# Mutating a minibinder against a PadR-family regulator

The target was a PadR N-terminal domain-containing transcription regulator from Haloferacaceae, and the starting design was a 90-residue minibinder.

Target sequence: MRDQAQWMNKASIPILELLDESGIALPGQSIALNLDRILTAAPSRATVYRALDPLEDHGLIEHVTGESKHYIITEKGQQFLAGELQADEL

Starting design: NNENRPFRVRIVVSVEIGGERVVVLEVDVTVGSREAAIDVVDAAVDAVDDEEAIFELVIDDGEHSRTVTAGPLRFSNEALDAHDELVALQ

Predicted structure:
């Protein structure tokens, strides 16, 4: 697991991992639901929602064109998960 | 900032039921820290699992106030921004 950036919360990396592993776009409500189903100590819906804007602002996720509620991981997000970008480079 | 700083936090959450706007949650508390404000705001988001919910906040320090109206995805971040703006007005 890679180090967290200072602006991340406990949901940030799990969100990236879910989107990367699924390879699909998901709305925020579905992200929170799926994390709650697969993680033993899942972040709350509020914690997931608070993470979305910072992840998008830093270019790690983005909205699907024409779908304002759906997010997909970006190449930059994938590079971060792979260790090709460090937390302090974001 | 961990200083004891009382803020009155009032939250009203409404949802649409049968074409009518119905209040489903009301909170009126005083908090003494940013962390306590986060807890109250996140609890409201977590309590109402409806993506069409409207969250309304009034936060004040006895001299100045800020208001927020938002959906569940943005409410916590906007509420914390409002809190931080109020702190900066000292």
């Amino acid at each position: 697991m890679r180090d967290q950036a200072q602006w991340m919360n406990k949901a940030s990396i799990p969100i990236l991992e879910l989107l990367d592993e699924s390879g699909i776009a998901l709305p925020g409500q579905s992200i929170a639901l799926n994390l709650d189903r697969i993680l033993t100590a899942a972040p709350s819906r509020a914690t997931v929602y608070r993470a979305l804007d910072p992840l998008e602002d830093h270019g790690l996720i983005e909205h699907v064109t024409g779908e304002s509620k759906h997010y997909i991981i970006t190449e930059k997000g994938q590079q971060f998960l792979a260790g090709e970008l460090q937390a302090d480079e974001l | 900032n961990n200083e004891n700083r009382p803020f009155r936090v009032r939250i009203v959450v409404s949802v649409e039921i049968g074409g009518e706007r119905v209040v489903v949650l009301e909170v009126d508390v005083t908090v003494g820290s940013r962390e306590a404000a986060i807890d109250v705001v996140d609890a409201a988001v977590d309590a109402v699992d409806d993506e069409e919910a409207i969250f309304e906040l009034v936060i004040d320090d006895g001299e100045h106030s800020r208001t927020v109206t938002a959906g569940p995805l943005r409410f916590s971040n906007e509420a914390l921004d409002a809190h931080d703006e109020l702190v900066a007005l000292q």

Every structure and binding outcome described here was computed, not measured.

The starting design lay against the target helix that carries R45, A46, Y49, R50 and D53. The binder's first helix contributed D42, V45 and D46, and its second helix R74, S76 and N77. Its loops added V48 and D49 beside target R45, and P72 and L73 against target Y49. All mutations below are in the binder, each variant being built on and compared with the best design so far.

## 1. V48E

Loop residue V48 made a backbone hydrogen bond to target R45. With glutamate there, the variant came out far behind in the prediction and was dropped. It had no reliable placement on the target. A backbone bond needs no particular side chain, so the new charge may have disturbed the loop's shape.

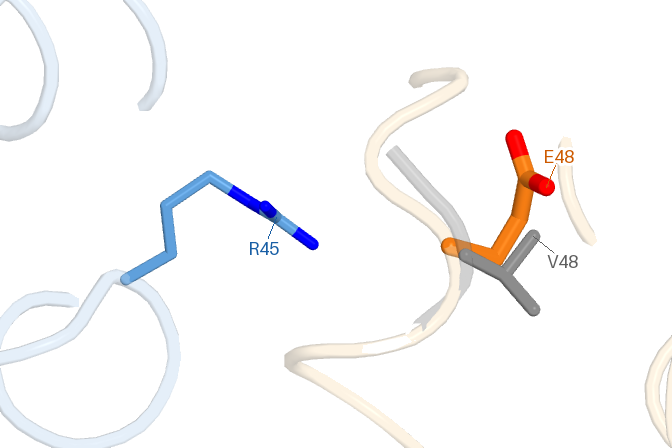
V48E near target R45, overlaid on the earlier design's pose, with the old side chain gray, the new one orange and the target blue. Throughout, dashed lines are the polar contacts of just the one model drawn; a bond that most other predictions lack is treated as absent in the text.

## 2. N4H/L73E

N4 had no consistent target contact, while loop residue L73 rested against target Y49. The modelled interaction got stronger, and both mutations were kept. H4 still made no lasting contact, but E73 retained the Y49 packing and added a hydrogen bond to the target's G28 backbone. That bond is a plausible cause, although neither mutation was tested alone.

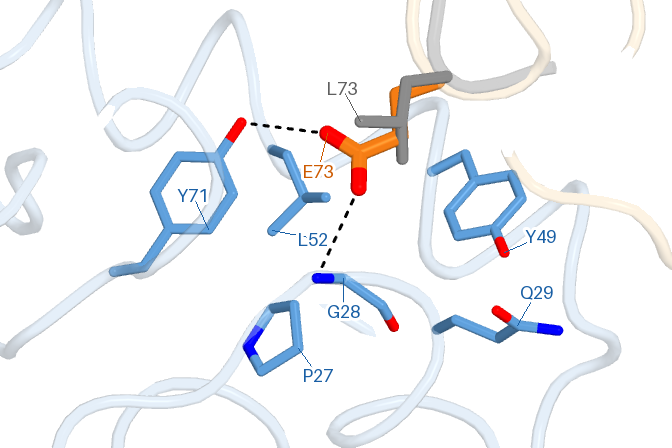
L73E among target G28, Y49, L52 and Y71.

## 3. E51N/E73Q

Loop residue E51 touched target Q29, and E73 contacted target G28 and Y49. The prediction was essentially unchanged, so the pair was not adopted. N51 still met Q29, while Q73 lay against Y49 and L52 and traded the G28 hydrogen bond for one to target Y71. Neither negative charge seemed essential in this design.

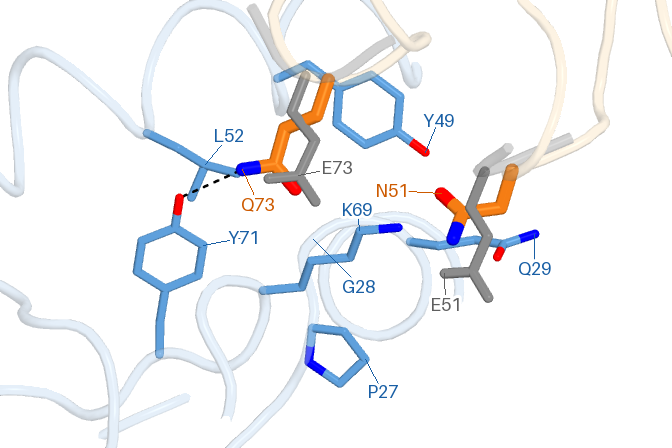
E51N and E73Q with target G28, Q29, Y49, L52 and Y71.

## 4. D60S

D60, in the third strand, had no regular contact with the target. Serine performed about equally in silico and was not retained. It too stayed clear of the interface, which probably explains the indifference.

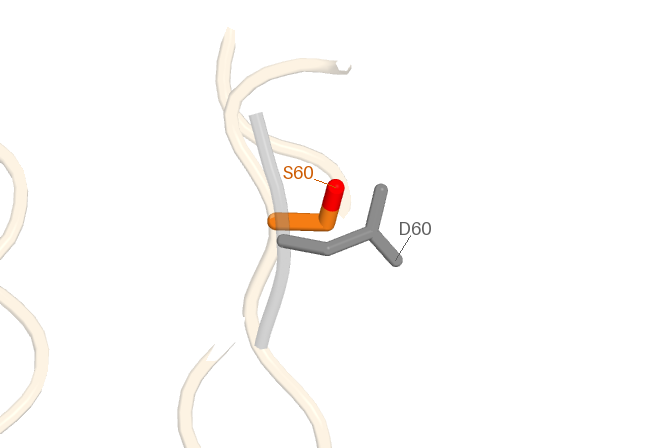
D60S, with no target residue near enough to draw.

## 5. V45Y

In the first helix, V45 nestled against target A46 and Y49 and made a backbone hydrogen bond to R45. Tyrosine brought a large predicted loss and was discarded. No dependable complex emerged, perhaps because the ring could not fit the space valine had filled.

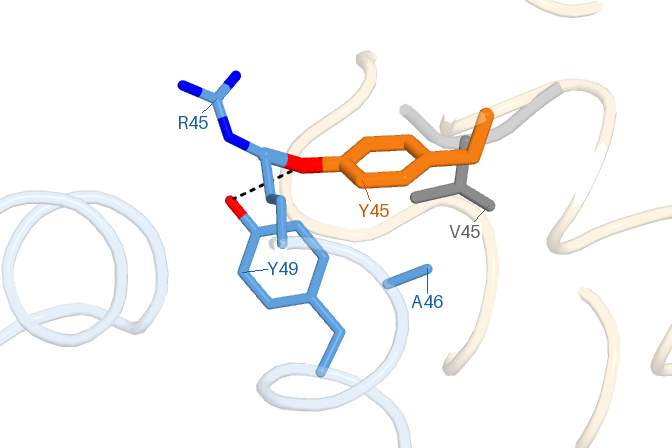
V45Y beside target R45, A46 and Y49.

## 6. D42Q

D42, also in the first helix, leaned on target A46 and R50 and formed a salt bridge with R50. Glutamine was computed to be highly unfavorable and was rejected. The binder's position became uncertain, plausibly because a longer, neutral side chain could not replace the charge pair.

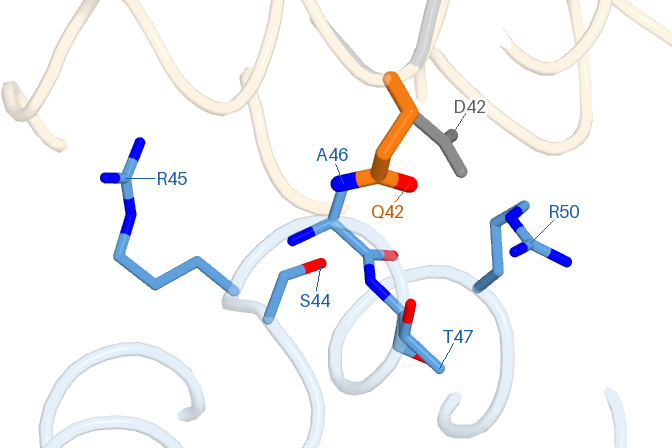
D42Q near target A46 and R50, superimposed on the earlier design's pose.

## 7. D46N/E52R

First-helix residue D46 hydrogen-bonded to target S44 and the backbone of R45 and A46, while loop residue E52 had no stable contact. The variant underperformed badly in silico and was set aside. It yielded no trustworthy binding mode. Aspartate suits the exposed backbone NH groups at the start of a helix, so weakening this cap on the target may have been costly, though E52R could have contributed.

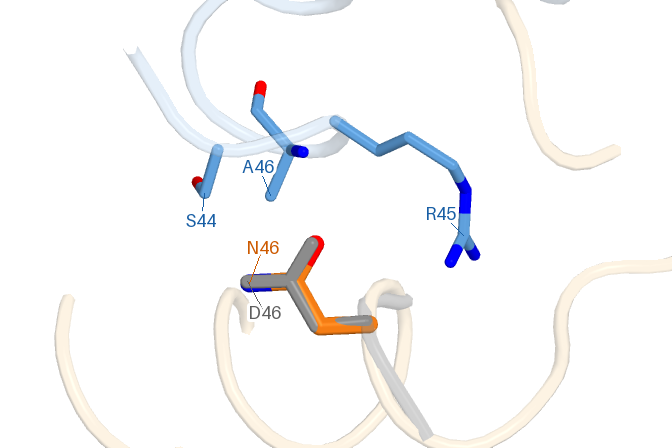
D46N by target S44, R45 and A46, shown on the earlier design's pose.

## 8. E78R

E78, in the second helix, made no persistent target contact. Reversing its charge produced a predicted gain, and the mutation was carried forward. R78 did not engage the target either, although binder E73 now touched target L52. The contacts do not clearly explain the gain.

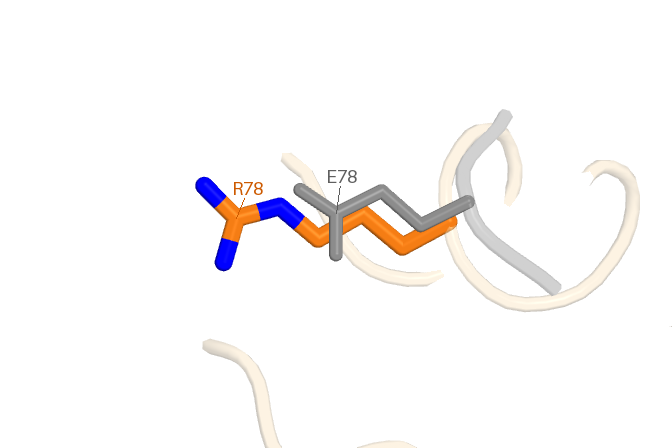
E78R, too far from the target for any of its residues to appear.

## 9. D49K/S76H

Loop residue D49 formed a salt bridge with target R45 and by now a hydrogen bond to Q29. S76, in the second helix, sat against target R50. The modelled interaction got much weaker, and neither mutation was kept. The docking was unresolved: lysine might have repelled R45, histidine might have crowded R50, or both.

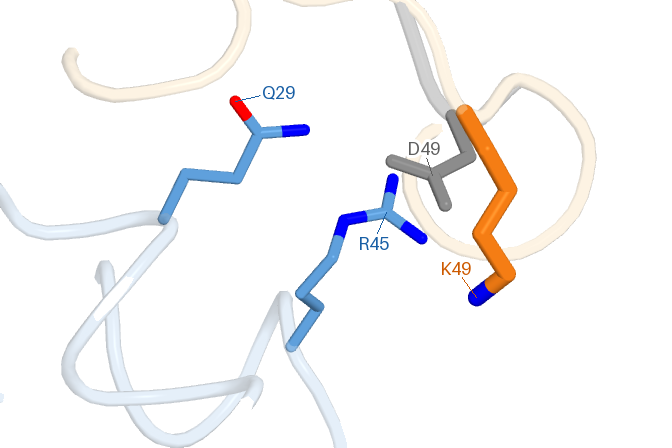
D49K near target Q29 and R45, mapped onto the earlier design's pose.

## 10. N77G

N77, in the second helix, lay along target R50 and hydrogen-bonded to its backbone. Glycine came out well behind in the prediction and was dropped. G77 had no lasting contact. Although S76 gained a hydrogen bond to R50, D42 lost its packing there, and E73 lost contacts with target L52 and Y71. The asparagine probably helped to seat the wider interface.

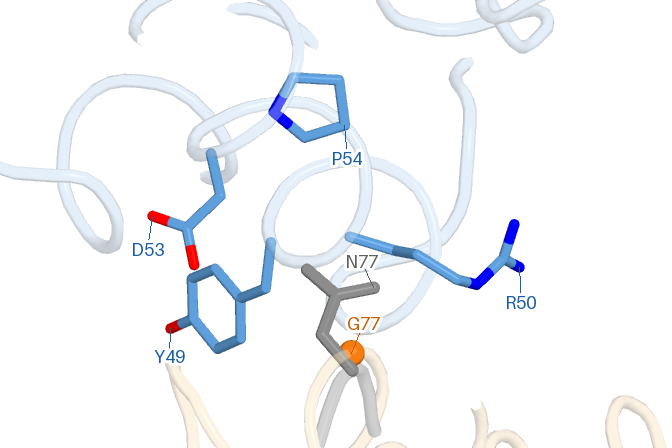
N77G facing target Y49, R50, D53 and P54.

## 11. D46A/N77E

D46 bonded to target S44 and the R45 and A46 backbone, and N77 to the R50 backbone. Replacing both caused a steep predicted loss, so the variant was abandoned. No convincing arrangement was found. Alanine's side chain cannot accept hydrogen bonds and glutamate's cannot normally donate them, so either change could have been responsible.

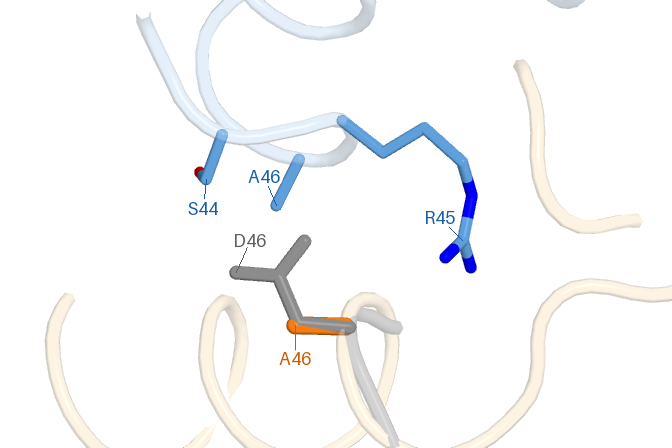
D46A with target S44, R45 and A46, placed on the earlier design's pose.

## 12. S76W

The small S76 side chain sat close against target R50. Tryptophan was computed to be strongly unfavorable and was not adopted. The binder no longer settled into a clear position, suggesting too little room for a large ring.

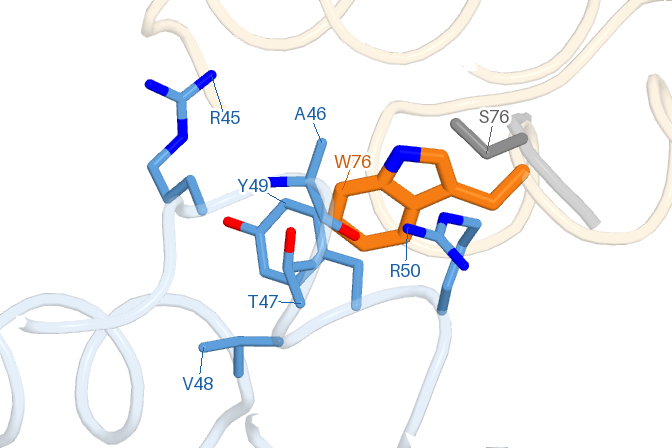
S76W near target Y49 and R50, overlaid on the earlier design's pose.

## 13. V45W

V45 still occupied its place against target A46 and Y49. The tryptophan variant underperformed by a wide margin in silico and was discarded. As with tyrosine, no credible complex formed, reinforcing the inference that this spot is too tight for aromatics.

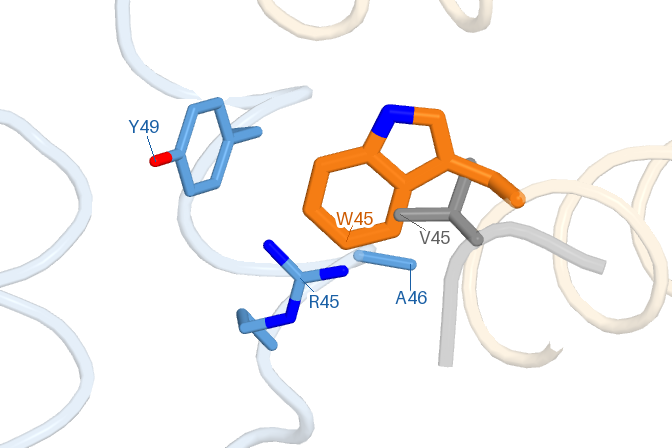
V45W next to target R45, A46 and Y49.

## 14. D42N

D42 paired with target R50 and touched A46. Asparagine, similar in size but neutral, made the modelled interaction far weaker and was rejected. N42 kept both packing contacts, but a hydrogen bond to R50 replaced the salt bridge. Elsewhere, D46 gained a backbone bond to target R45 and E73 lost touch with L52. Together with D42Q, this pointed to the negative charge as the important feature.

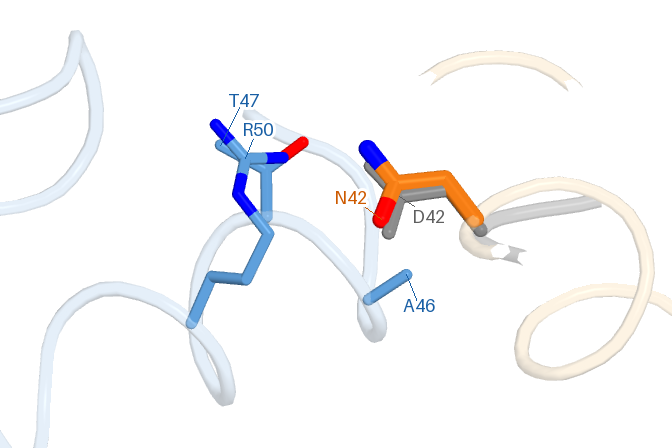
D42N with target A46, T47 and R50.

## 15. D49L

D49 held a salt bridge to target R45 and a hydrogen bond to Q29. Leucine came out ahead in the prediction and joined the best design so far. L49 only grazed R45, but binder E51 took over the salt bridge and settled against target Y49. Removing one carboxylate may have let its neighbor adopt a better position.

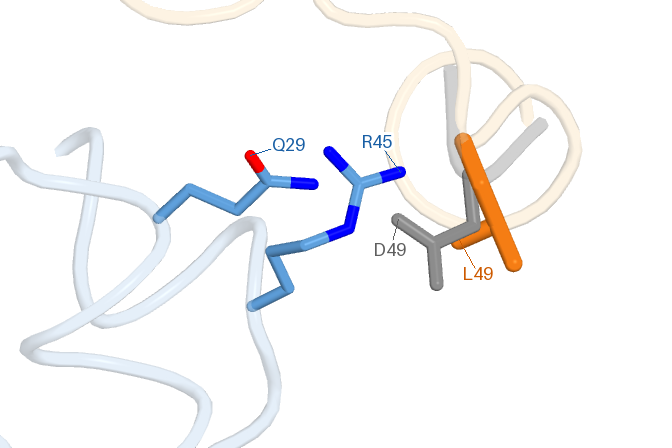
D49L beside target Q29 and R45.

## 16. E51I

E51 now touched target Q29 and Y49, hydrogen-bonded to Y49 and paired with R45. Isoleucine gave a large predicted loss and was not kept. I51 retained only the Q29 contact, and E73 lost its hold on target L52 and Y71. E51N had been tolerated alongside E73Q while D49 was present, so the glutamate probably mattered more once it had inherited the salt bridge.

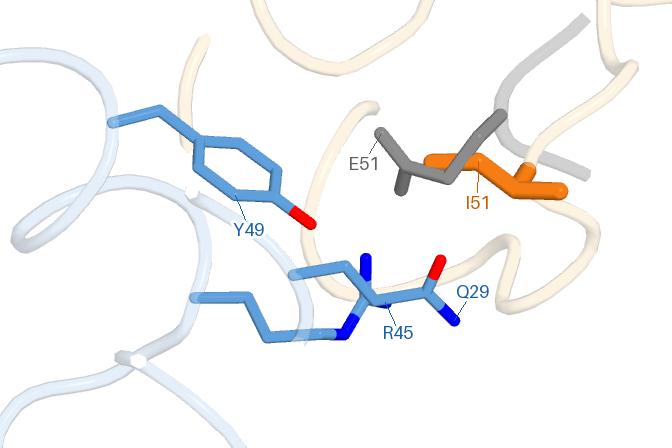
E51I among target Q29, R45 and Y49.

## 17. V45A/D46L

V45 fitted against target A46 and Y49, while D46 hydrogen-bonded to S44 and the A46 backbone. The pair was computed to be very unfavorable and was dropped. The binder's placement was left undefined. Reduced packing from alanine and lost hydrogen bonds from leucine are both plausible causes, and they cannot be separated here.

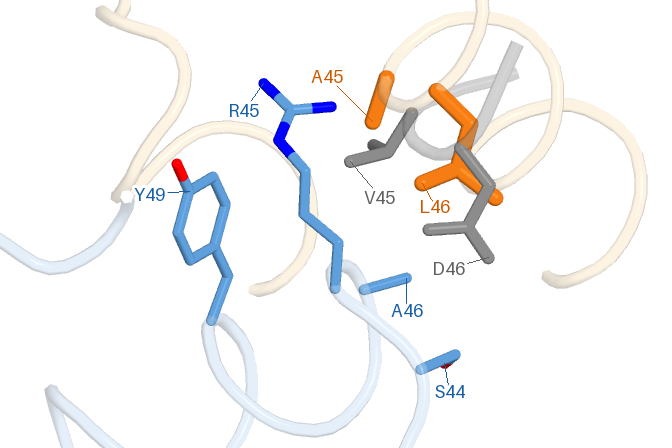
V45A and D46L with target S44, R45, A46 and Y49.

## 18. N77H

N77 rested on target R50 and bonded to its backbone. Histidine fell far behind in the prediction and was rejected. H77 lay against target D53 and P54 instead. Binder P72 regained contact with Y49, but packing was lost between D42 and target R50, V45 and target Y49, and E73 and target L52. As with glycine, losing the backbone bond apparently loosened the surrounding interface.

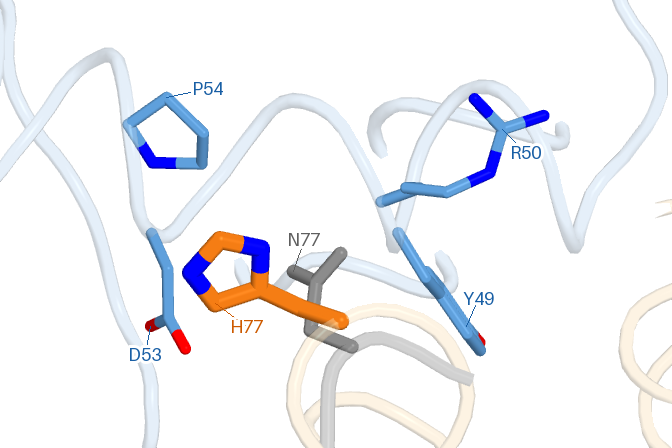
N77H near target R50, D53 and P54.

## The resulting design

The best design overall came from variant 15 and carried N4H/D49L/L73E/E78R. It far outperformed the starting design in silico, with a confidently predicted interface.

Final design: NNEHRPFRVRIVVSVEIGGERVVVLEVDVTVGSREAAIDVVDAAVDAVLDEEAIFELVIDDGEHSRTVTAGPERFSNRALDAHDELVALQ

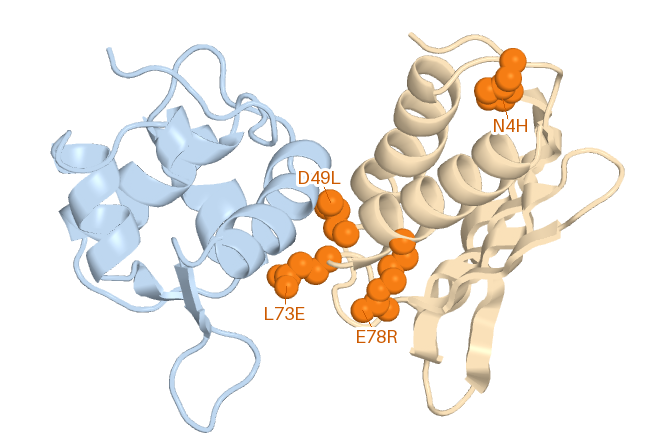
The final complex, with the target pale blue, the binder pale orange and the mutated side chains as orange spheres.

## What this target wants

The predictions favor acidic partners for two target arginines: binder D42 for R50, and E51 for R45. With E51 available, position 49 did better as leucine than as aspartate. Binder R74 paired with target D53 in both the starting and final designs but was never varied.

They also favor short polar side chains that reach the target's backbone, with D46 at the start of the target helix and N77 at R50. Every variant replacing either suffered a large predicted loss, although D46 was only changed alongside other residues. Position 73 appears suited to glutamate, or perhaps glutamine, which can lie against target Y49 and L52 while hydrogen-bonding to Y71.

Close-fitting positions favor compact residues, namely valine at 45 and serine at 76. The changes to avoid, by these predictions, are aromatic rings at those two sites, glutamate in place of V48, a neutral amide at 42, and removing the charge at 51 once it is the partner of target R45.